User: My target is a DUF3052 domain-containing protein from Bacteroidota, possibly a single domain of it: MHQLLKKLNYKDQSPILLLNLPPELAAFEKYVQTVTKVVHNLDEVEKPQFALFFVTQLQEIEHIAQALQGRLEGDTILWFVYPKGTSKRYKCNFNRDTGWASLGSLGLEGVRMVAVNEDWSALRMRRVEYIKVLTRKFGTLSEEGKVKSEK

The starting design is a 90-residue minibinder: MTEEELKRLLDDPEVRERMKEAVEKAIGEEPIERLISTEELLAYAREAVKSPAGRAAVLAALKYMAEYDPELSPEERLAARFLAEYLERQ

Here is the predicted structure of the unmutated complex.
Amino acid sequence: MHQLLKKLNYKDQSPILLLNLPPELAAFEKYVQTVTKVVHNLDEVEKPQFALFFVTQLQEIEHIAQALQGRLEGDTILWFVYPKGTSKRYKCNFNRDTGWASLGSLGLEGVRMVAVNEDWSALRMRRVEYIKVLTRKFGTLSEEGKVKSEK
Amino acid sequence: MTEEELKRLLDDPEVRERMKEAVEKAIGEEPIERLISTEELLAYAREAVKSPAGRAAVLAALKYMAEYDPELSPEERLAARFLAEYLERQ
């Protein structure tokens, strides 16, 4: 399997939605088409199960959030793919820590970032009910250690 | 390197997330499934190096990343090196 699909936790979902795919990733799209069906618009799939949303503008995130209302089912894999701060080719016109707020109304949280290439990073948004290790393990481990050591 | 230089690098959420992943992997822990702040990452890394085994694993991973990992950006390499230096003083 293509290394990027493994990084993105692809299993066997069909179709894969590739929204706003940049032209330099045409080889990746060609590979994905040998594995599963690819669609490029939200109106081609009722309940996306695996999607890459390439975004550079806050309005695009907000638009996708509106379009996804009532359309999230199961432990769907949603990646928002955005320009790295170091990209010379693309500019991110939203704050990469706070620009995701509209997705919260869908019950989504950012859970992981991975590098796609030198220009793009991907943030996984996951439905809260499927998040196994939200903050308990990190916070509990740190707090327990601090309490015992008088931290 | 100064702690403020390290924090400046870690204020990039992509760099911060890469360092978090390195620490998680080095100590064999399940991924923390949320984005964390720079201060939370530093606290997590300091906790990870309290044990001799955690210290050895985390420092080895960060030094490997700084010198050998071809997929890291220059900023990620520098952050791995600075984080290793920071943790050596802990």
């Amino acid at each position: 399997m293509h290394q990027l699909l493994k990084k993105l936790n692809y299993k066997d979902q069909s179709p894969i939605l590739l929204l706003n795919l940049p032209p330099e990733l045409a080889a990746f799209e060609k590979y994905v088409q040998t594995v599963t069906k690819v669609v490029h618009n939200l109106d081609e799939v009722e309940k996306p199960q695996f999607a890459l949303f390439f975004v550079t503008q806050l309005q695009e995130i907000e638009h996708i959030a509106q379009a996804l209302q009532g359309r999230l089912e199961g432990d769907t894999i949603l990646w928002f793919v955005y320009p790295k701060g170091t990209s010379k080719r693309y500019k991110c016109n939203f704050n990469r820590d706070t620009g995701w707020a509209s997705l919260g109304s869908l019950g989504l949280e950012g859970v992981r970032m991975v590098a796609v290439n030198e220009d793009w990073s991907a943030l996984r948004m996951r439905r809260v009910e499927y998040i196994k290790v939200l903050t308990r393990k990190f916070g509990t481990l740190s707090e327990e250690g601090k309490v015992k050591s008088e931290k | 390197m100064t702690e403020e230089e390290l924090k400046r690098l870690l204020d990039d959420p992509e760099v911060r997330e890469r360092m978090k992943e390195a620490v998680e992997k080095a100590i064999g822990e399940e991924p923390i499934e949320r984005l964390i702040s720079t201060e939370e990452l530093l606290a997590y890394a300091r906790e990870a190096v309290k044990s001799p085994a955690g210290r050895a694993a985390v420092l080895a991973a960060l030094k490997y990343m700084a010198e050998y990992d071809p997929e890291l950006s220059p900023e990620e390499r520098l952050a791995a090196r600075f984080l290793a230096e920071y943790l050596e003083r802990q």

How does it sit?

Reply: All structures and outcomes here are computed, not measured. In the binder's second helix, Pro13 rests against target Arg96, Asp97 and Met113, Glu14 meets target Tyr82, Lys84 and Ser121, and Glu17 touches target Met113. Binder Arg16 and Glu21 form salt bridges with target Asp97 and Arg112, respectively. In the following loop, Glu33 pairs with target Arg126, and Leu35 leans on target Leu123.

User: What does P13Q/K20M/E29F do?

Reply: It replaces Pro13 at that helix contact, Lys20 near the like-charged target Arg112, and Glu29, a loop residue without a steady partner. The variant scores below the start, which remains the running best. It has no reliable placement, so the cause is unclear.

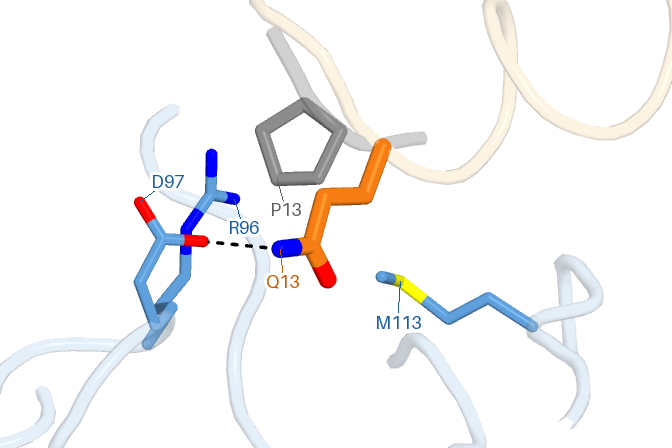
P13Q is shown with target Arg96, Asp97 and Met113, with the old side chain gray, the new one orange and the target's residues blue. Here and below, any dashes link polar atoms that lie close in one sampled model; the text counts only contacts that most of the models share.

User: And D11E/E17D/E40M?

Reply: Asp11 in helix 1 grazes target Asp97, Glu17 touches target Met113, and Glu40 in helix 3 has no lasting contact. This step scores far above the start and becomes the running best. Asp17 hydrogen-bonds to the backbone of target Met113, while Glu11 and Met40 add no contacts. Binder Glu14 gains packing against target Met113 and Ala115, and Leu35 against target Gly110, though Glu21 loses its salt bridge. The shorter aspartate may let the helix settle closer, but its effect is not isolated.

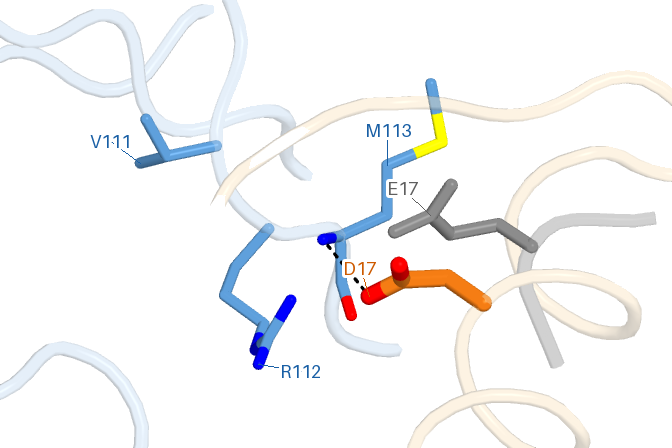
E17D appears beside target Val111, Arg112 and Met113.

User: What about E21Y/K25H/I32P on that design?

Reply: Glu21 and Lys25 in helix 2 have no steady partners, while loop residue Ile32 lies against target Phe138. The calculation strongly disfavors the variant and finds no dependable pose. Proline may distort the loop or sacrifice hydrophobic contact.

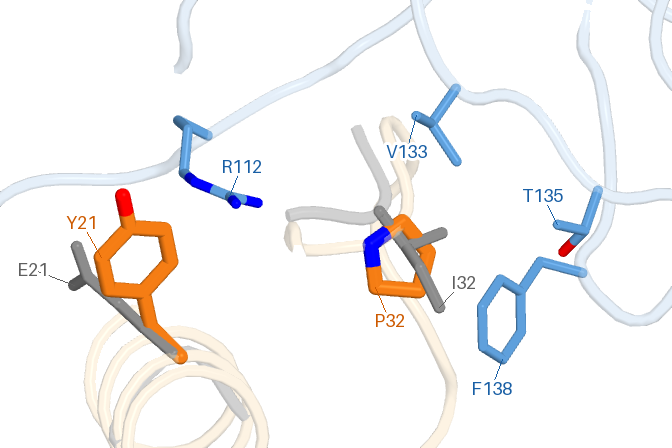
I32P and E21Y are overlaid on the earlier pose, near target Arg112 and Phe138.

User: How does P13R/E14W/E75T fare?

Reply: Pro13 touches target Arg96 and Met113, Glu14 fits against target Met113, Val114, Ala115 and Ser121, and Glu75 in helix 5 brushes target Thr86. The result is a much poorer predicted binder, in a different pose. Arg13 and Trp14 both bond to target Asp97, Trp14 also covers target Arg112, Met113 and Leu123, and Thr75 is unengaged. The bulkier residues probably cannot fit the earlier arrangement.

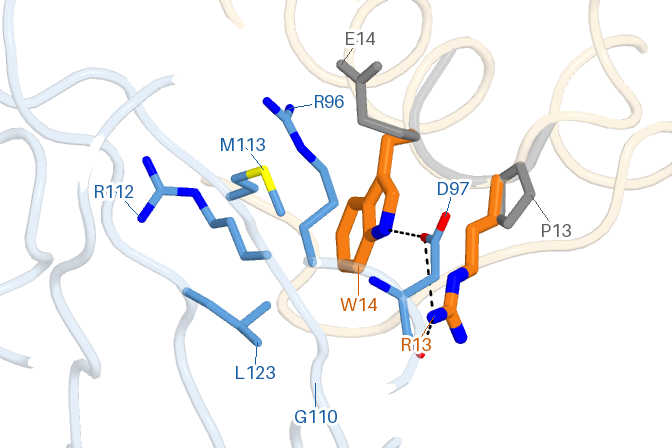
E14W and P13R are shown near target Asp97, Arg112 and Met113, with the old binder overlaid on the new pose.

User: And D17W/K20E/R34I?

Reply: Asp17 bonds to the target backbone, Lys20 has no steady contact, and loop residue Arg34 touches target Leu134. This scores far below the running best, with no trustworthy placement. Tryptophan's side chain cannot accept aspartate's hydrogen bond, which may contribute.

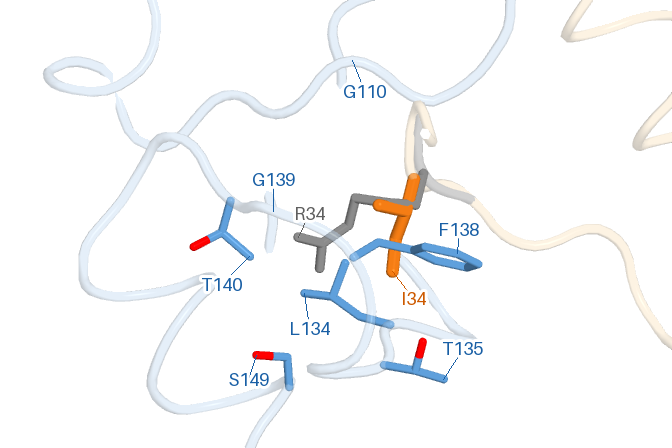
R34I is overlaid on the earlier pose, near target Leu134, Thr135 and Phe138.

User: What happens with D17E/I32P/L35Y?

Reply: Asp17 holds the target backbone, Ile32 meets target Phe138, and Leu35 nestles against target Gly110, Met113 and Leu123. A much weaker binder is expected, and its position is uncertain. Restoring the longer glutamate may undo the hydrogen bond, while proline and tyrosine could disturb the loop's fit.

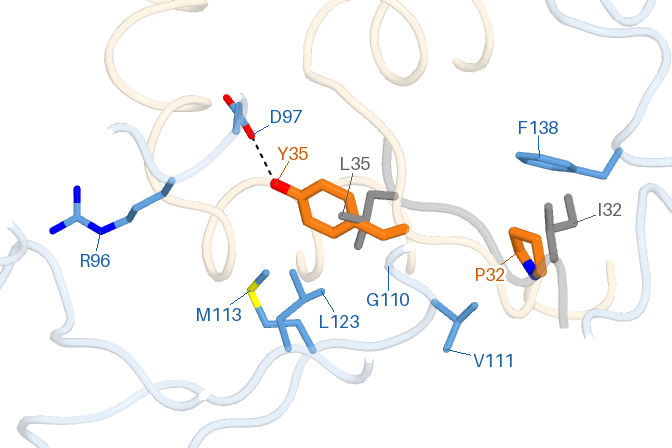
L35Y and I32P appear with target Gly110, Met113, Leu123 and Phe138.

User: And E11R/E14D/L35D?

Reply: Glu11 only skims target Asp97, whereas Glu14 and Leu35 lie on the target's strands. The variant is heavily disfavored and has no settled pose. Putting a charge in leucine's largely nonpolar site is a plausible cost.

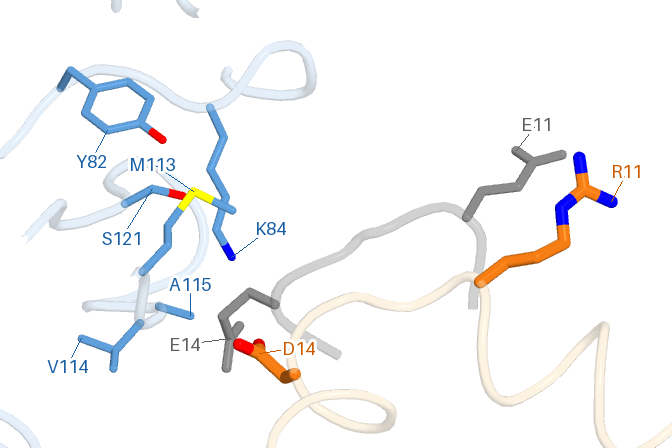
E14D and E11R are shown with target Tyr82, Met113, Ala115 and Ser121.

User: What of E14D/R16G/E30D?

Reply: Glu14 contacts the target's strands, Arg16 pairs with target Asp97, and loop residue Glu30 has no regular partner. This step also scores far lower, without a reliable pose. Glycine removes the salt-bridging side chain and may loosen the helix.

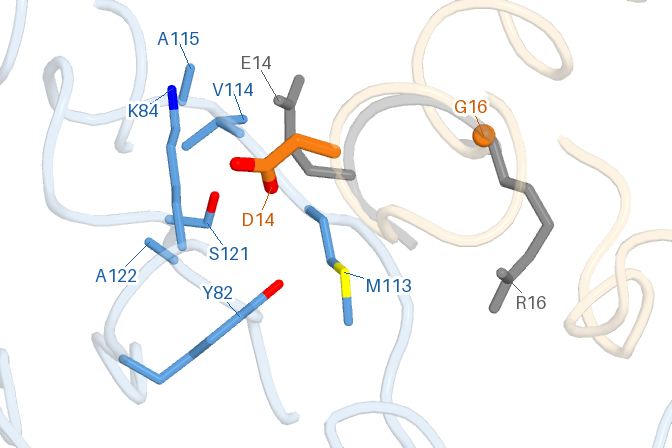
E14D and R16G are overlaid on the earlier pose, near target Met113, Val114 and Ser121.

User: How about R34G/L35E/E71D?

Reply: Arg34 touches target Leu134, Leu35 occupies its nonpolar site, and Glu71, in a later loop, hydrogen-bonds to target Gln3. Predicted binding is much weaker, and no clear placement emerges. Charge at position 35 is again a suspect, alongside a more flexible loop.

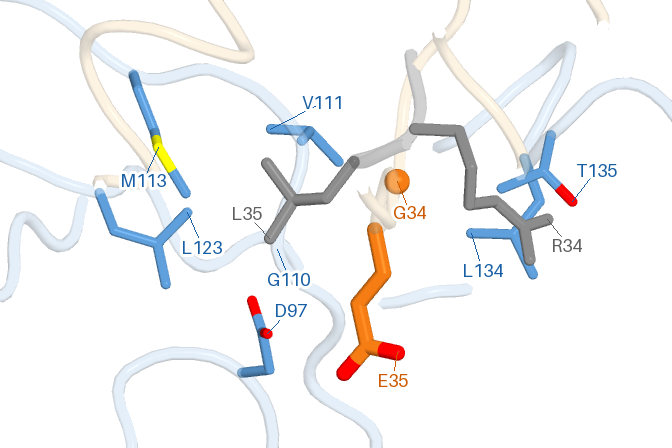
L35E and R34G appear with target Gly110, Leu123 and Leu134.

User: And E21Y/E24Y/Y44F?

Reply: Glu21 and Glu24 in helix 2 and Tyr44 in helix 3 all lack steady target contacts. The variant is a far better predicted binder and becomes the running best. The pose shifts and Tyr21 lies against target Arg112, while Tyr24 and Phe44 stay unengaged. Aromatic rings can interact well with arginine's flat, charged end. Still, E21Y also appears in an earlier disfavored step, so it cannot take sole credit.

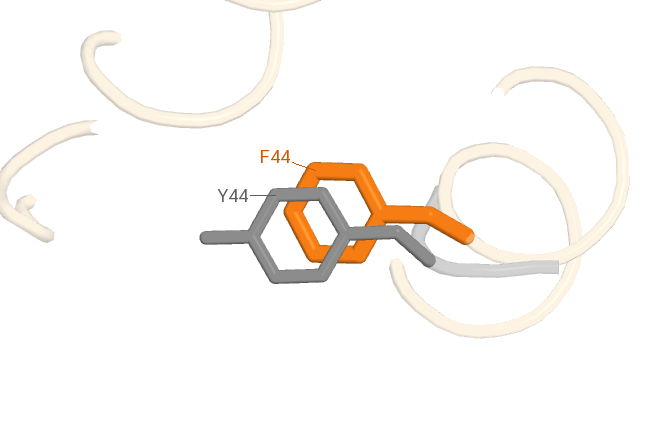
Y44F is shown with no target residue near enough to draw.

User: What does E14D/D17Q/E71A do from there?

Reply: Glu14 lies on the target's strands, Asp17 touches target Arg112 and bonds to the Met113 backbone, and Glu71 bonds to target Gln3. The calculation strongly disfavors this step. In a shifted pose, Asp14 hydrogen-bonds to target Tyr82 and Ser121, and binder Asp12 pairs with target Arg96. However, Gln17 merely touches target Met113, Ala71 has no partner, and Tyr21 and Leu35 both leave target Arg112. The new polar contacts apparently cannot repay those losses.

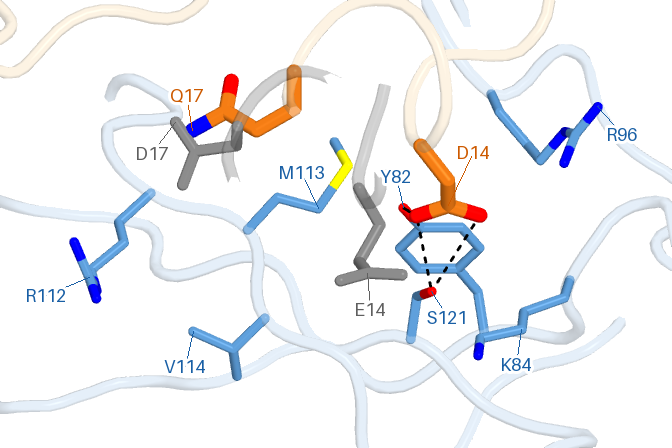
E14D and D17Q appear with target Tyr82, Arg112, Met113 and Ser121.

User: And E33A/L35Y/E75L?

Reply: Glu33 pairs with target Arg126 and bonds to the backbone of target Lys132. Leu35 contacts target Gly110, Arg112 and Met113, and Glu75 meets target Thr86. The variant scores far below the running best and cannot be placed reliably. Losing the loop's polar anchor while enlarging Leu35 may unseat it.

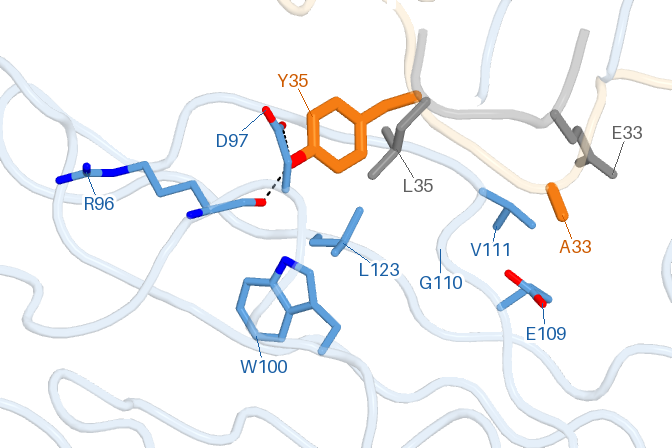
L35Y and E33A are shown with target Gly110, Val111 and Leu123.

User: What about P13T/I32Y/E76V?

Reply: Pro13 sits against target Arg96, Asp97 and Met113, Ile32 now lacks a steady contact, and Glu76 in helix 5 grazes target Ala115. This is expected to be a much weaker binder, with an unresolved pose. Proline's compact ring may suit its site, though it is never changed alone.

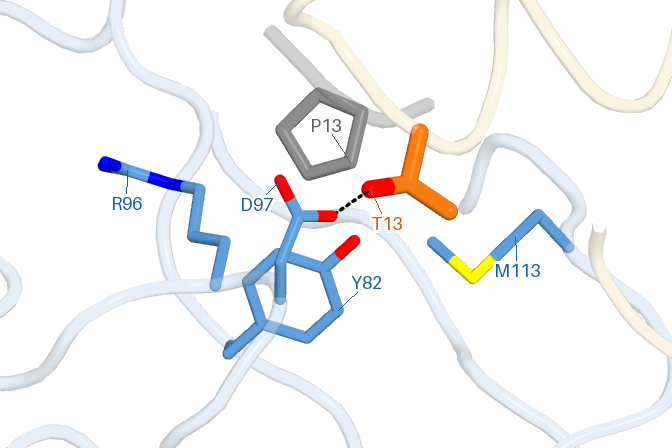
P13T appears with target Tyr82, Arg96, Asp97 and Met113.

User: How does D17E/K25S/R34Q compare?

Reply: Asp17 makes its backbone bond, Lys25 is unengaged, and Arg34 lightly touches target Gly110 and Val111. The variant scores far lower and lacks a convincing placement. Since glutamate keeps the charge, side-chain length at position 17 may matter.

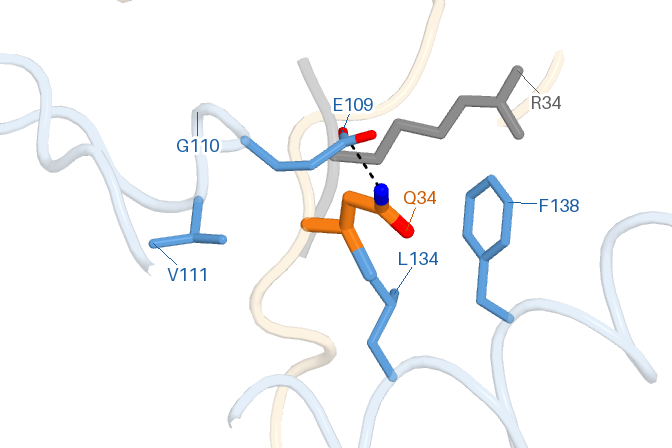
R34Q is shown near target Gly110, Val111 and Leu134.

User: And E14F/E33W/E76M?

Reply: Glu14 rests on the target's strands, Glu33 ties the loop to target Arg126 and Lys132, and Glu76 brushes target Ala115. The result is a far poorer predicted binder with no dependable pose. The large rings may crowd both sites, and tryptophan cannot keep the salt bridge.

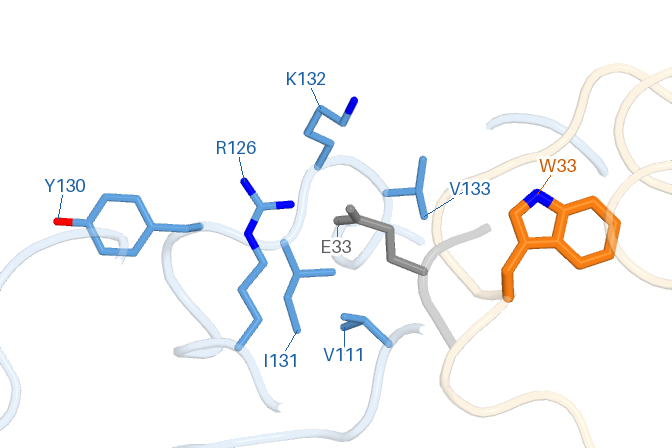
E33W is overlaid on the earlier pose, near target Arg126, Ile131 and Lys132.

User: What does Y21F/L35D/E71R do?

Reply: Tyr21 leans on target Arg112, Leu35 on target Gly110, Arg112 and Met113, and Glu71 bonds to target Gln3. This step is strongly disfavored, and its placement is uncertain. Charge at position 35 may again be costly, but the other substitutions could contribute.

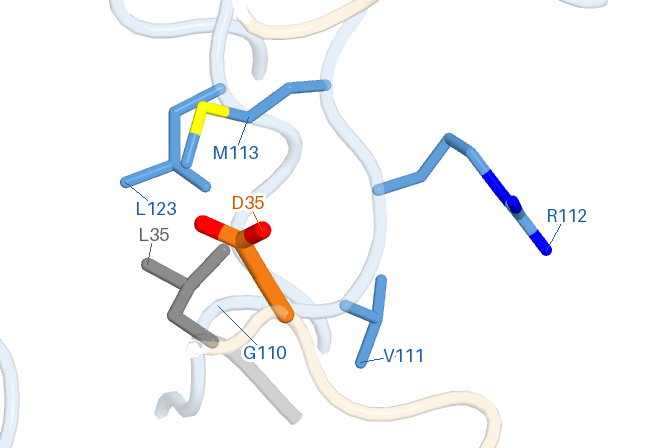
L35D appears with target Gly110, Arg112, Met113 and Leu123.

User: Which design comes out best, and what does this target want?

Reply: The overall best carries D11E/E17D/E21Y/E24Y/E40M/Y44F and scores far above the start, with a confidently predicted interface: MTEEELKRLLEDPEVRDRMKYAVYKAIGEEPIERLISTEMLLAFAREAVKSPAGRAAVLAALKYMAEYDPELSPEERLAARFLAEYLERQ

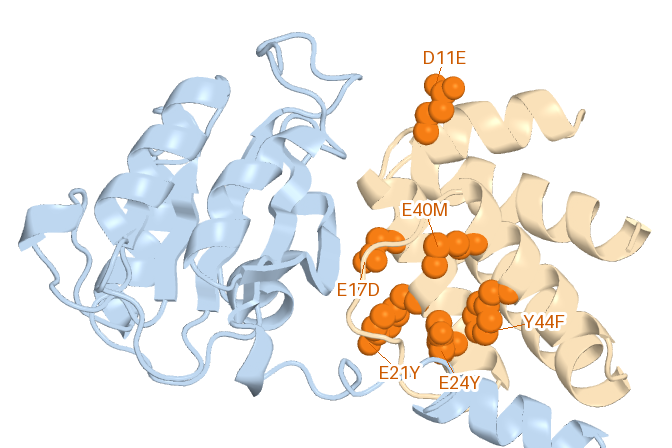
The whole complex shows the target in pale blue and the binder in pale orange, with side chains that differ from the start as orange spheres.

The predictions favor a helix and loop fitted around the target strand from Gly110 to Ala115. On the binder's helix, that means compact Pro13, Glu14 reaching along the strand, positive Arg16 opposite target Asp97, short Asp17 bonding to the backbone of target Met113, and aromatic Tyr21 against target Arg112. In the loop, they favor acidic Glu33 beside target Arg126 and a medium-sized hydrophobic residue, Leu35. Binder Glu71 and Glu75 add contacts with target Gln3 and Thr86.

They disfavor variants that replace Pro13 or Glu33, resize Glu14, lengthen Asp17, put proline at position 32, or bring an acid or an aromatic ring to position 35. Because every step combines substitutions, these preferences for individual positions remain inferences.